Scientist: The target is a cytochrome b5 heme-binding domain-containing protein from seed plants.

Target sequence: MSGEDEEDETYAEETEEDETKKDEQAEQPAEEPLPDKEMTLEELKEFDGSDPSKPIYLAIKGRVYDVTVGKDFYEPGGPYHLFAGKDCSRALAKVSKIESDIVGNLDGLDERALGVLGEWEKRYKARYPLVARLV

Starting minibinder: MEEIMRKIQAILLRGIIFGEDKYFKELLEILKKLSKKKKREVVSKLEEFLEENGREKAYKRMKKQKNGKELIKFFEEVKKSQ

In silico complex, binder last:
């Protein structure tokens, strides 16, 4: 195809795990450089959408993303509000909304669940600004 | 089945959350390859998944996309087939 894949255009045709095509050729900023800012889980909870004057954050695999542009899903009353202000790594890997899965611990997950999480991570990196490292 | 459903549910949810038609297209390709019996089972589980994840908002997003609309039609056809 005349897609303009650059070096990792093979991701445009990842088919076995249903990995998404990459998103880079569109030259959309996939993500900002990793910031120096650190954030604890306690600090992260303040960005759960309860205060509309603040952004909405969530964390995946040690990285905090600003998901405010996705607020339809993450604001109070949205179907994914329970992820707002939280580390969603395990829940995304399991495709789960069970509260005990809304944690960063990935112990016991098999390779397929971790692959699902990797696909989520790719999309969050491509769509949402990276604002902090989770500590 | 659970592992396959996790993958399929994640694809569907990514299409809905990120508003990108390529995920609906990918899901359609996967679903069309399933046997008639598995199509019914998988569609039933996807419909349950959508109920748990905000069906109305999800369908609004899917209806904005060509393959999202086709996916909705596919669900309806599978449910009506007897």
């Amino acid at each position: 195809m005349s897609g303009e894949d650059e070096e990792d255009e093979t991701y445009a045709e990842e088919t076995e795990e249903d990995e998404t095509k990459k998103d880079e050729q569109a030259e959309q900023p996939a993500e900002e450089p990793l910031p120096d800012k650190e954030m604890t889980l306690e600090e992260l909870k303040e960005f759960d959408g309860s205060d509309p004057s603040k952004p909405i954050y969530l964390a995946i695999k040690g990285r905090v993303y600003d998901v405010t542009v996705g607020k339809d899903f993450y604001e109070p009353g949205g179907p994914y509000h329970l992820f707002a202000g939280k580390d969603c790594s395990r829940a995304l890997a399991k495709v789960s909304k069970i509260e005990s899965d809304i944690v960063g611990n990935l112990d016991g997950l098999d390779e397929r669940a971790l692959g699902v999480l990797g696909e989520w991570e790719k999309r969050y990196k491509a769509r949402y600004p990276l604002v902090a490292r989770l500590v | 089945m659970e592992e396959i459903m996790r993958k399929i549910q994640a694809i569907l949810l990514r299409g809905i959350i990120f508003g990108e038609d390529k995920y609906f297209k990918e899901l359609l390709e996967i679903l069309k390859k399933l046997s008639k019996k598995k199509k019914r089972e998988v569609v039933s589980k996807l419909e349950e998944f959508l109920e748990e994840n905000g069906r109305e908002k999800a369908y609004k997003r899917m209806k904005k996309q060509k393959n999202g609309k086709e996916l909705i039609k596919f669900f309806e056809e599978v449910k009506k087939s007897q």

Every structure and outcome here comes from prediction rather than measurement.

The first mutant is G54Q, at a binder loop glycine that only grazes target Pro79. Will it let the binder engage more strongly?

Colleague: Yes, more strongly, by prediction. Gln54 rests against Pro79, probably supplying surface that glycine lacks. This becomes the baseline, the design we build on and compare against.

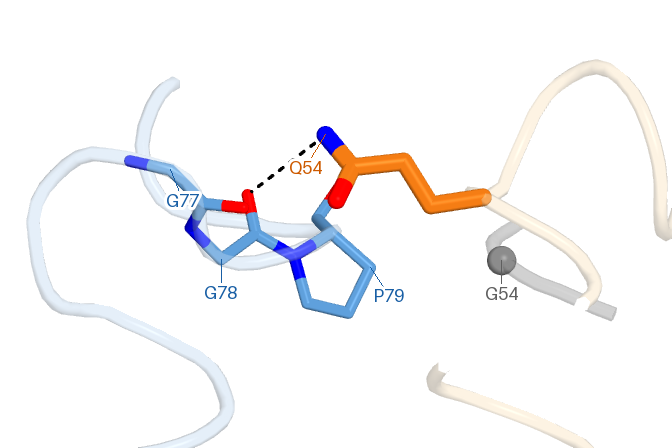
G54Q near target Gly77, Gly78 and Pro79, with the old side chain gray, the new orange and target residues blue. These views use one predicted model apiece and draw its polar contacts as dashes; the text counts only contacts that most of the models share.

Scientist: Next come F18I and E52D together. Binder Phe18, in helix 1, contacts target Trp120, Arg123, Tyr124, Arg127 and Tyr128. Binder Glu52, in helix 3, has a backbone hydrogen bond to target Lys97. Does this mutant at least match the baseline?

Colleague: No, it is predicted to fall far short, with no reliable pose. Losing the aromatic ring may matter, but neither replacement can be blamed alone.

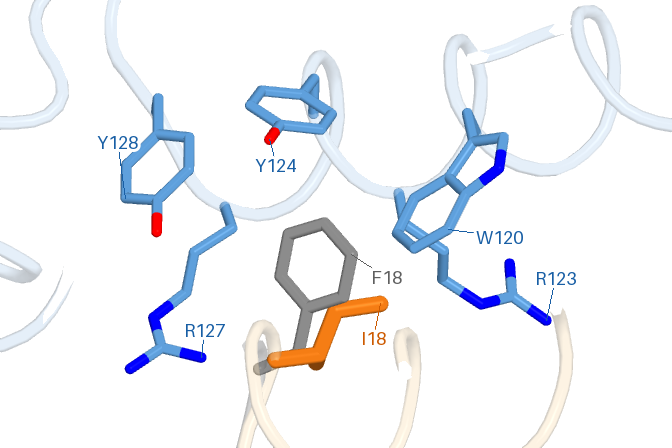
F18I overlaid on the earlier pose, near target Trp120 and Tyr124.

Scientist: Any benefit from Q9K with R61Y? In the binder, Gln9 of helix 1 brushes target Val95, and Arg61 of helix 4 lies against target Phe73.

Colleague: Yes, a predicted benefit, and both are kept. Lys9 stays peripheral, while Tyr61 contacts Phe73 and hydrogen-bonds to target Asp72. Binder Asn53 gains a hydrogen bond to target Lys97. Tyrosine plausibly suits this aromatic and acidic patch, but the credit belongs to the pair.

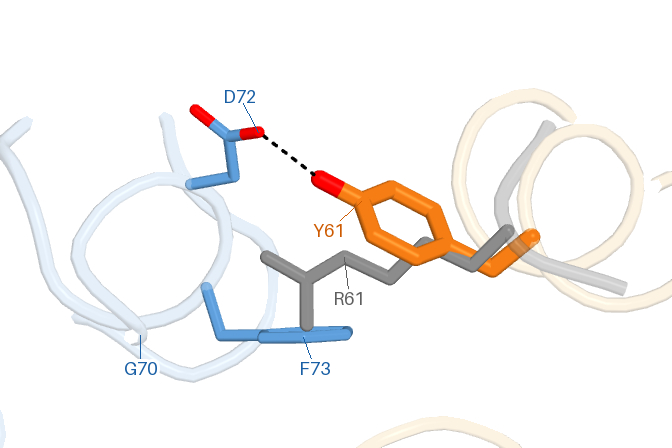
R61Y beside target Asp72 and Phe73.

Scientist: Binder Leu13, in helix 1, touches target Tyr80 and Trp120. Does L13Y make the binder less effective?

Colleague: Yes, far less effective in the prediction, which cannot place it confidently. Tyrosine may be too bulky or polar beside those rings.

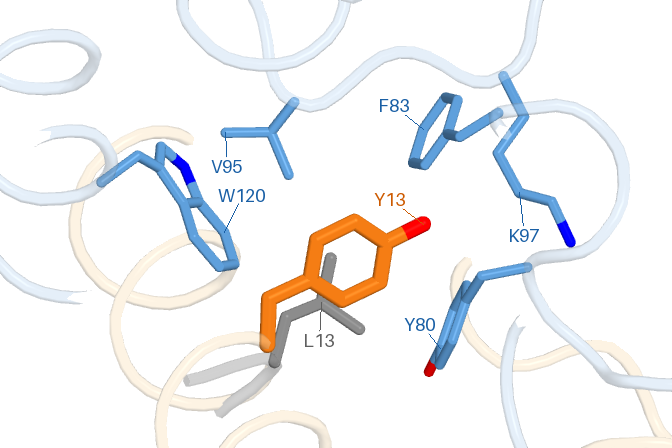
L13Y overlaid on the earlier pose, near target Tyr80 and Trp120.

Scientist: On the same helix, Ile17 meets target Phe73, Tyr80 and Trp120. Does I17M enhance affinity?

Colleague: Yes, predicted affinity is enhanced, so it joins the baseline. Met17 keeps those partners and adds target Tyr74, although binder Tyr23 leaves target Arg123. A flexible, unbranched chain probably reaches further among the rings.

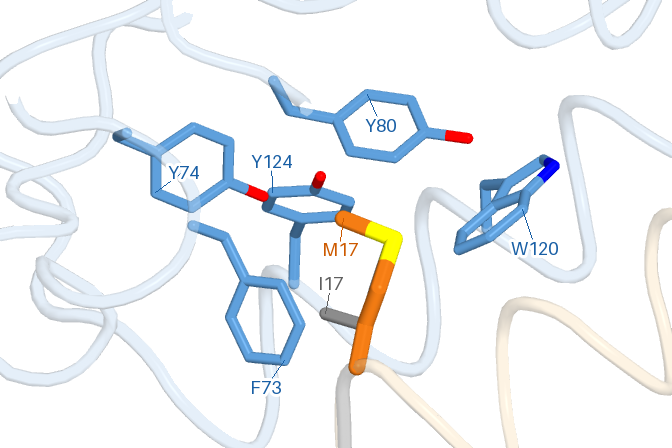
I17M near target Phe73, Tyr74 and Trp120, with the old binder overlaid on the new pose.

Scientist: Binder Arg6, in helix 1, touches target Lys94, Val95, Ala113 and Val116 and forms a salt bridge with Asp110. Would R6K be a step backward?

Colleague: Yes, modelled binding worsens sharply. No dependable pose emerges to explain why, but keeping the positive charge is evidently not enough.

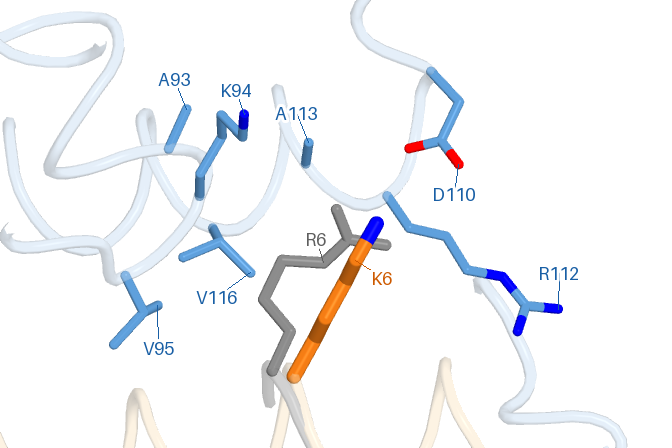
R6K overlaid on the earlier pose, near target Lys94 and Asp110.

Scientist: Binder Lys33, in helix 2, has no steady target contact. Will K33N strengthen engagement?

Colleague: No, it is expected to bind about as strongly. Asn33 also lacks a steady partner, which probably explains that. Binder Tyr23 regains target Arg123, but the baseline stays.

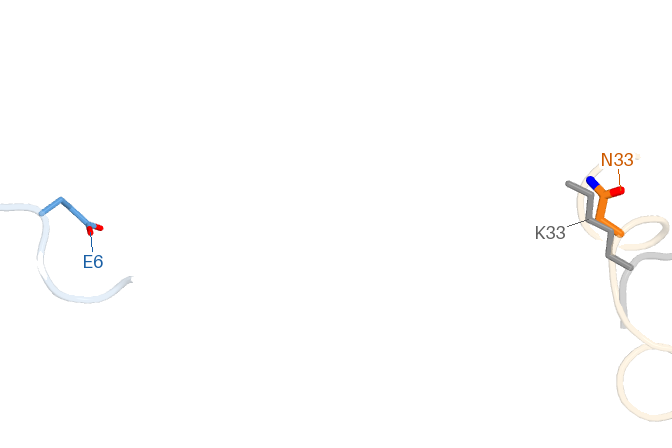
K33N with target Glu6.

Scientist: R14M changes a helix 1 arginine lying against target Trp120. I need something at least as good as the baseline. Does it clear that bar?

Colleague: Yes, it is predicted to surpass it, and is carried forward. Met14 contacts Trp120 and target Glu119. An uncharged, hydrophobic chain may cover the tryptophan better.

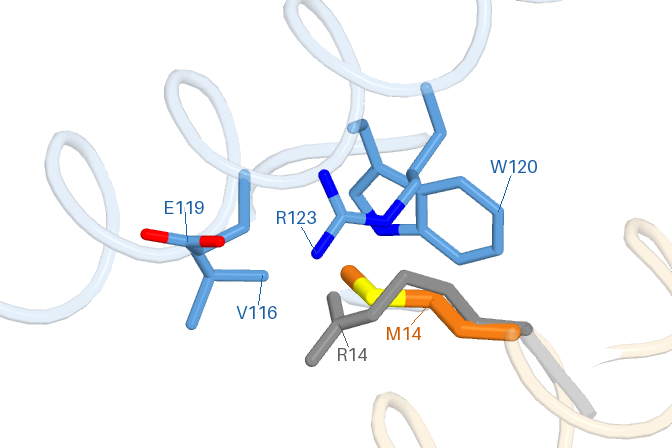
R14M beside target Glu119 and Trp120.

Scientist: Any benefit from A10Y? That helix 1 alanine only skims target Val95, Val116 and Trp120.

Colleague: None. It's a large predicted liability. Tyr10 presses against those residues, and binder Met14 and Ile16 gain target Arg123 and Tyr80, respectively. However, binder Arg6 loses target Lys94, binder Met17 loses target Phe73, and binder Asn53 loses its hydrogen bond to Tyr80. The ring seems to shift the surrounding fit.

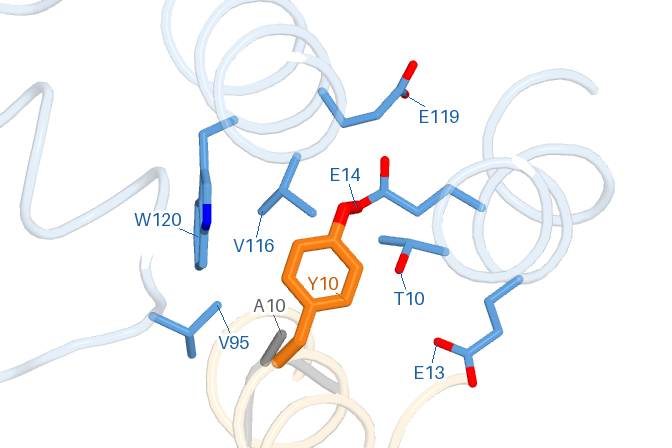
A10Y near target Val95, Val116 and Trp120, with the old binder overlaid on the new pose.

Scientist: Binder Phe18 now sits against target Trp120, Arg123, Tyr124 and Arg127. Does F18S render the binder less effective?

Colleague: Yes, much less, by computation, and its placement is uncertain. Serine is probably too small and polar to replace a ring lying among aromatics and arginines.

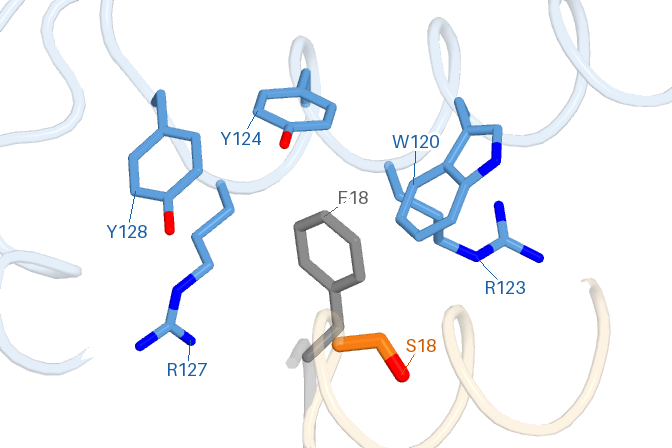
F18S overlaid on the earlier pose, near target Trp120 and Arg127.

Scientist: The binder's loop residue Gln54 now touches target Pro79 and hydrogen-bonds to the backbone of target Gly77. Does Q54N enhance affinity?

Colleague: No, predicted affinity is greatly diminished. Asn54 keeps Pro79 but loses the hydrogen bond, presumably because its amide sits on a shorter chain.

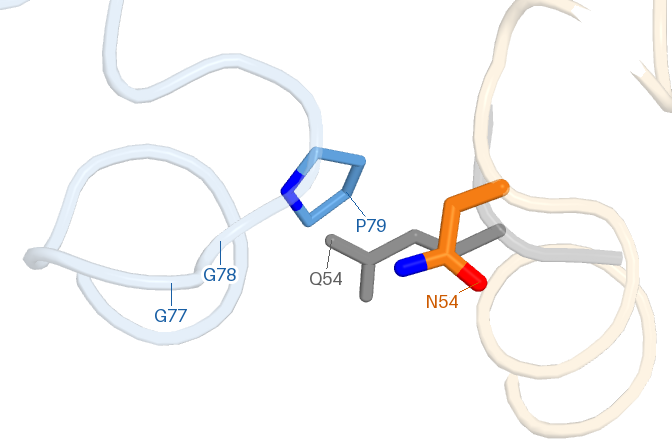
Q54N beside target Gly77 and Pro79.

Scientist: Would F18Q, replacing the binder's ring beside target Trp120 and Tyr124, be a step backward?

Colleague: Yes, predicted binding worsens greatly, without a trustworthy pose. Glutamine is longer than serine, so the missing feature is likely the flat, nonpolar face.

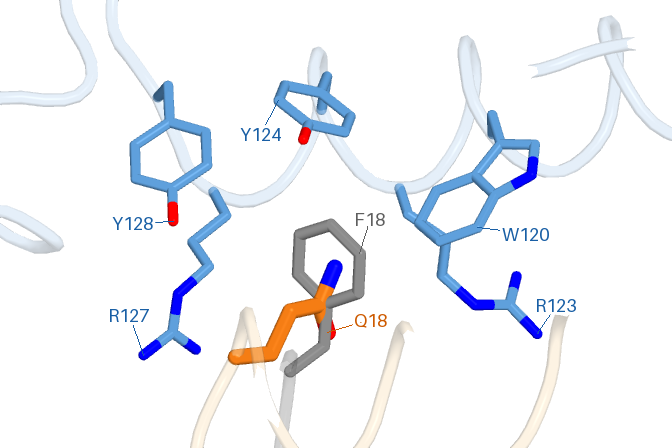
F18Q with target Trp120, Arg123 and Tyr124.

Scientist: Binder Lys57, in helix 4, leans on target Pro79. Will K57R engage the target more strongly?

Colleague: No, about as strongly in the model, so lysine stays. Arg57 trades Pro79 for a hydrogen bond to the backbone of target Asp72, apparently an even exchange.

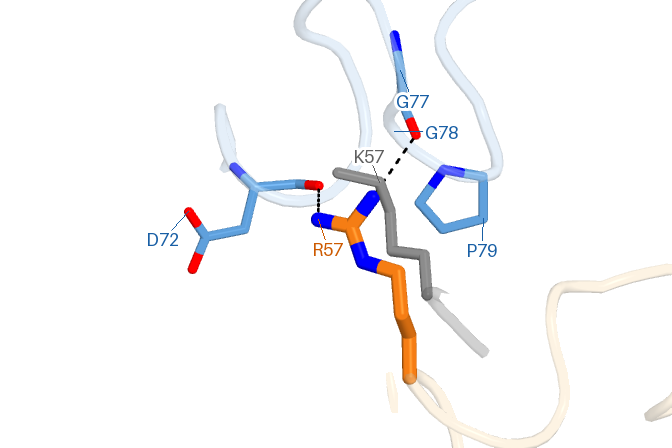
K57R near target Asp72 and Pro79.

Scientist: Binder Glu3, in helix 1, forms a salt bridge with target Arg112 but sits near the like-charged target Asp110. Is E3K at least as good as the baseline?

Colleague: Yes, a predicted match, though it isn't adopted. Lys3 still touches Arg112, now positive against positive. Relief from Asp110 may offset the lost bridge.

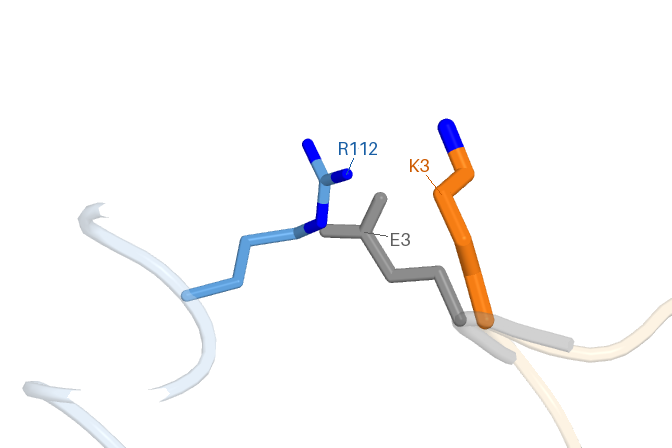
E3K beside target Arg112.

Scientist: Any benefit from M14Q, where the binder's methionine covers target Glu119 and Trp120?

Colleague: None, it's a predicted liability. Gln14 keeps Trp120 and exchanges Glu119 for target Arg123, while binder Arg6 loses target Lys94. Like arginine, polar glutamine seems less suited here than methionine.

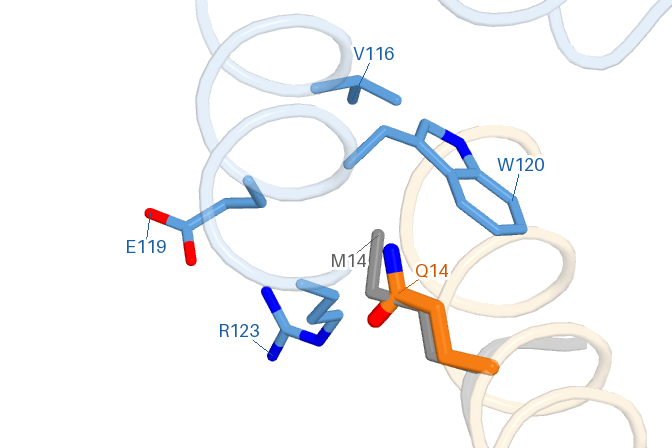
M14Q near target Glu119, Trp120 and Arg123.

Scientist: Q54G removes the binder side chain that meets target Gly77 and Pro79. Is the binder less effective?

Colleague: Yes, it is predicted to be. Gly54 makes no lasting contact, supporting glutamine's role. The contacts don't explain why asparagine costs more than glycine.

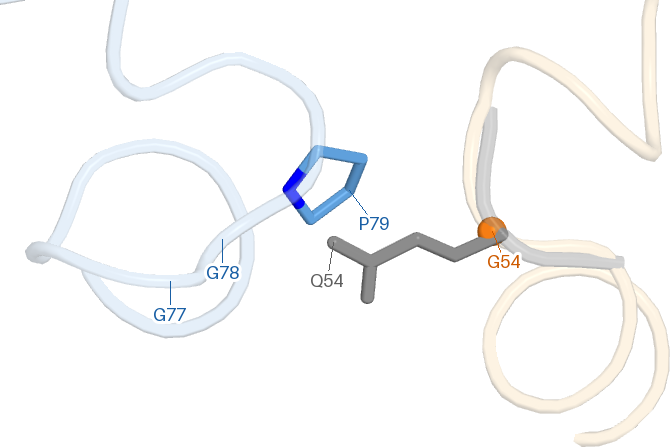
Q54G beside target Gly77 and Pro79.

Scientist: R6V replaces the binder arginine that touches target Lys94, Val95 and Ala113 and pairs with Asp110. Is affinity enhanced?

Colleague: Yes, computed affinity is enhanced, and the replacement stays. Val6 retains only Lys94, so the salt bridge is dispensable. A compact hydrophobic group may settle more easily than a long charged one, though the contacts don't explain the gain.

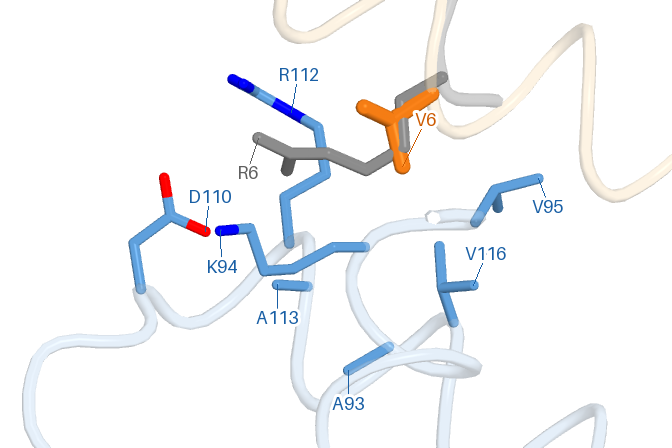
R6V near target Lys94, Val95 and Asp110.

Scientist: Which design is best overall?

Colleague: The one carrying R6V, Q9K, R14M, I17M, G54Q and R61Y. It is predicted to be far better than the start, with a confidently modelled interface.

Final sequence: MEEIMVKIKAILLMGIMFGEDKYFKELLEILKKLSKKKKREVVSKLEEFLEENQREKAYKYMKKQKNGKELIKFFEEVKKSQ

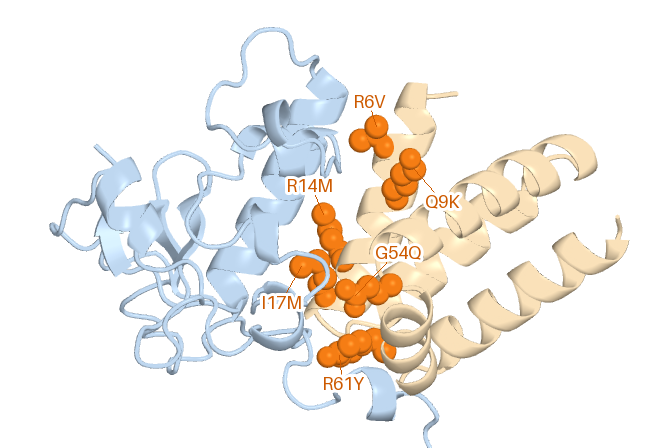
The final complex, with the target pale blue, the binder pale orange and changed side chains as orange spheres.

Scientist: What does this target want from a binder?

Colleague: The predictions favor a hydrophobic face on binder helix 1 around target Trp120: leucine at 13, methionines at 14 and 17, and phenylalanine at 18. They favor glutamine at binder position 54, long enough to reach target Gly77, and valine at binder position 6. Binder Tyr61 appears to suit target Asp72 and Phe73, though its benefit is seen only alongside Q9K.

Binder positions 3, 33 and 57 tolerate the replacements tried, without gain. The predictions argue against bulky tyrosine at 10 or 13, lysine at 6, polar chains at 14, shortening 54, and removing the ring at 18.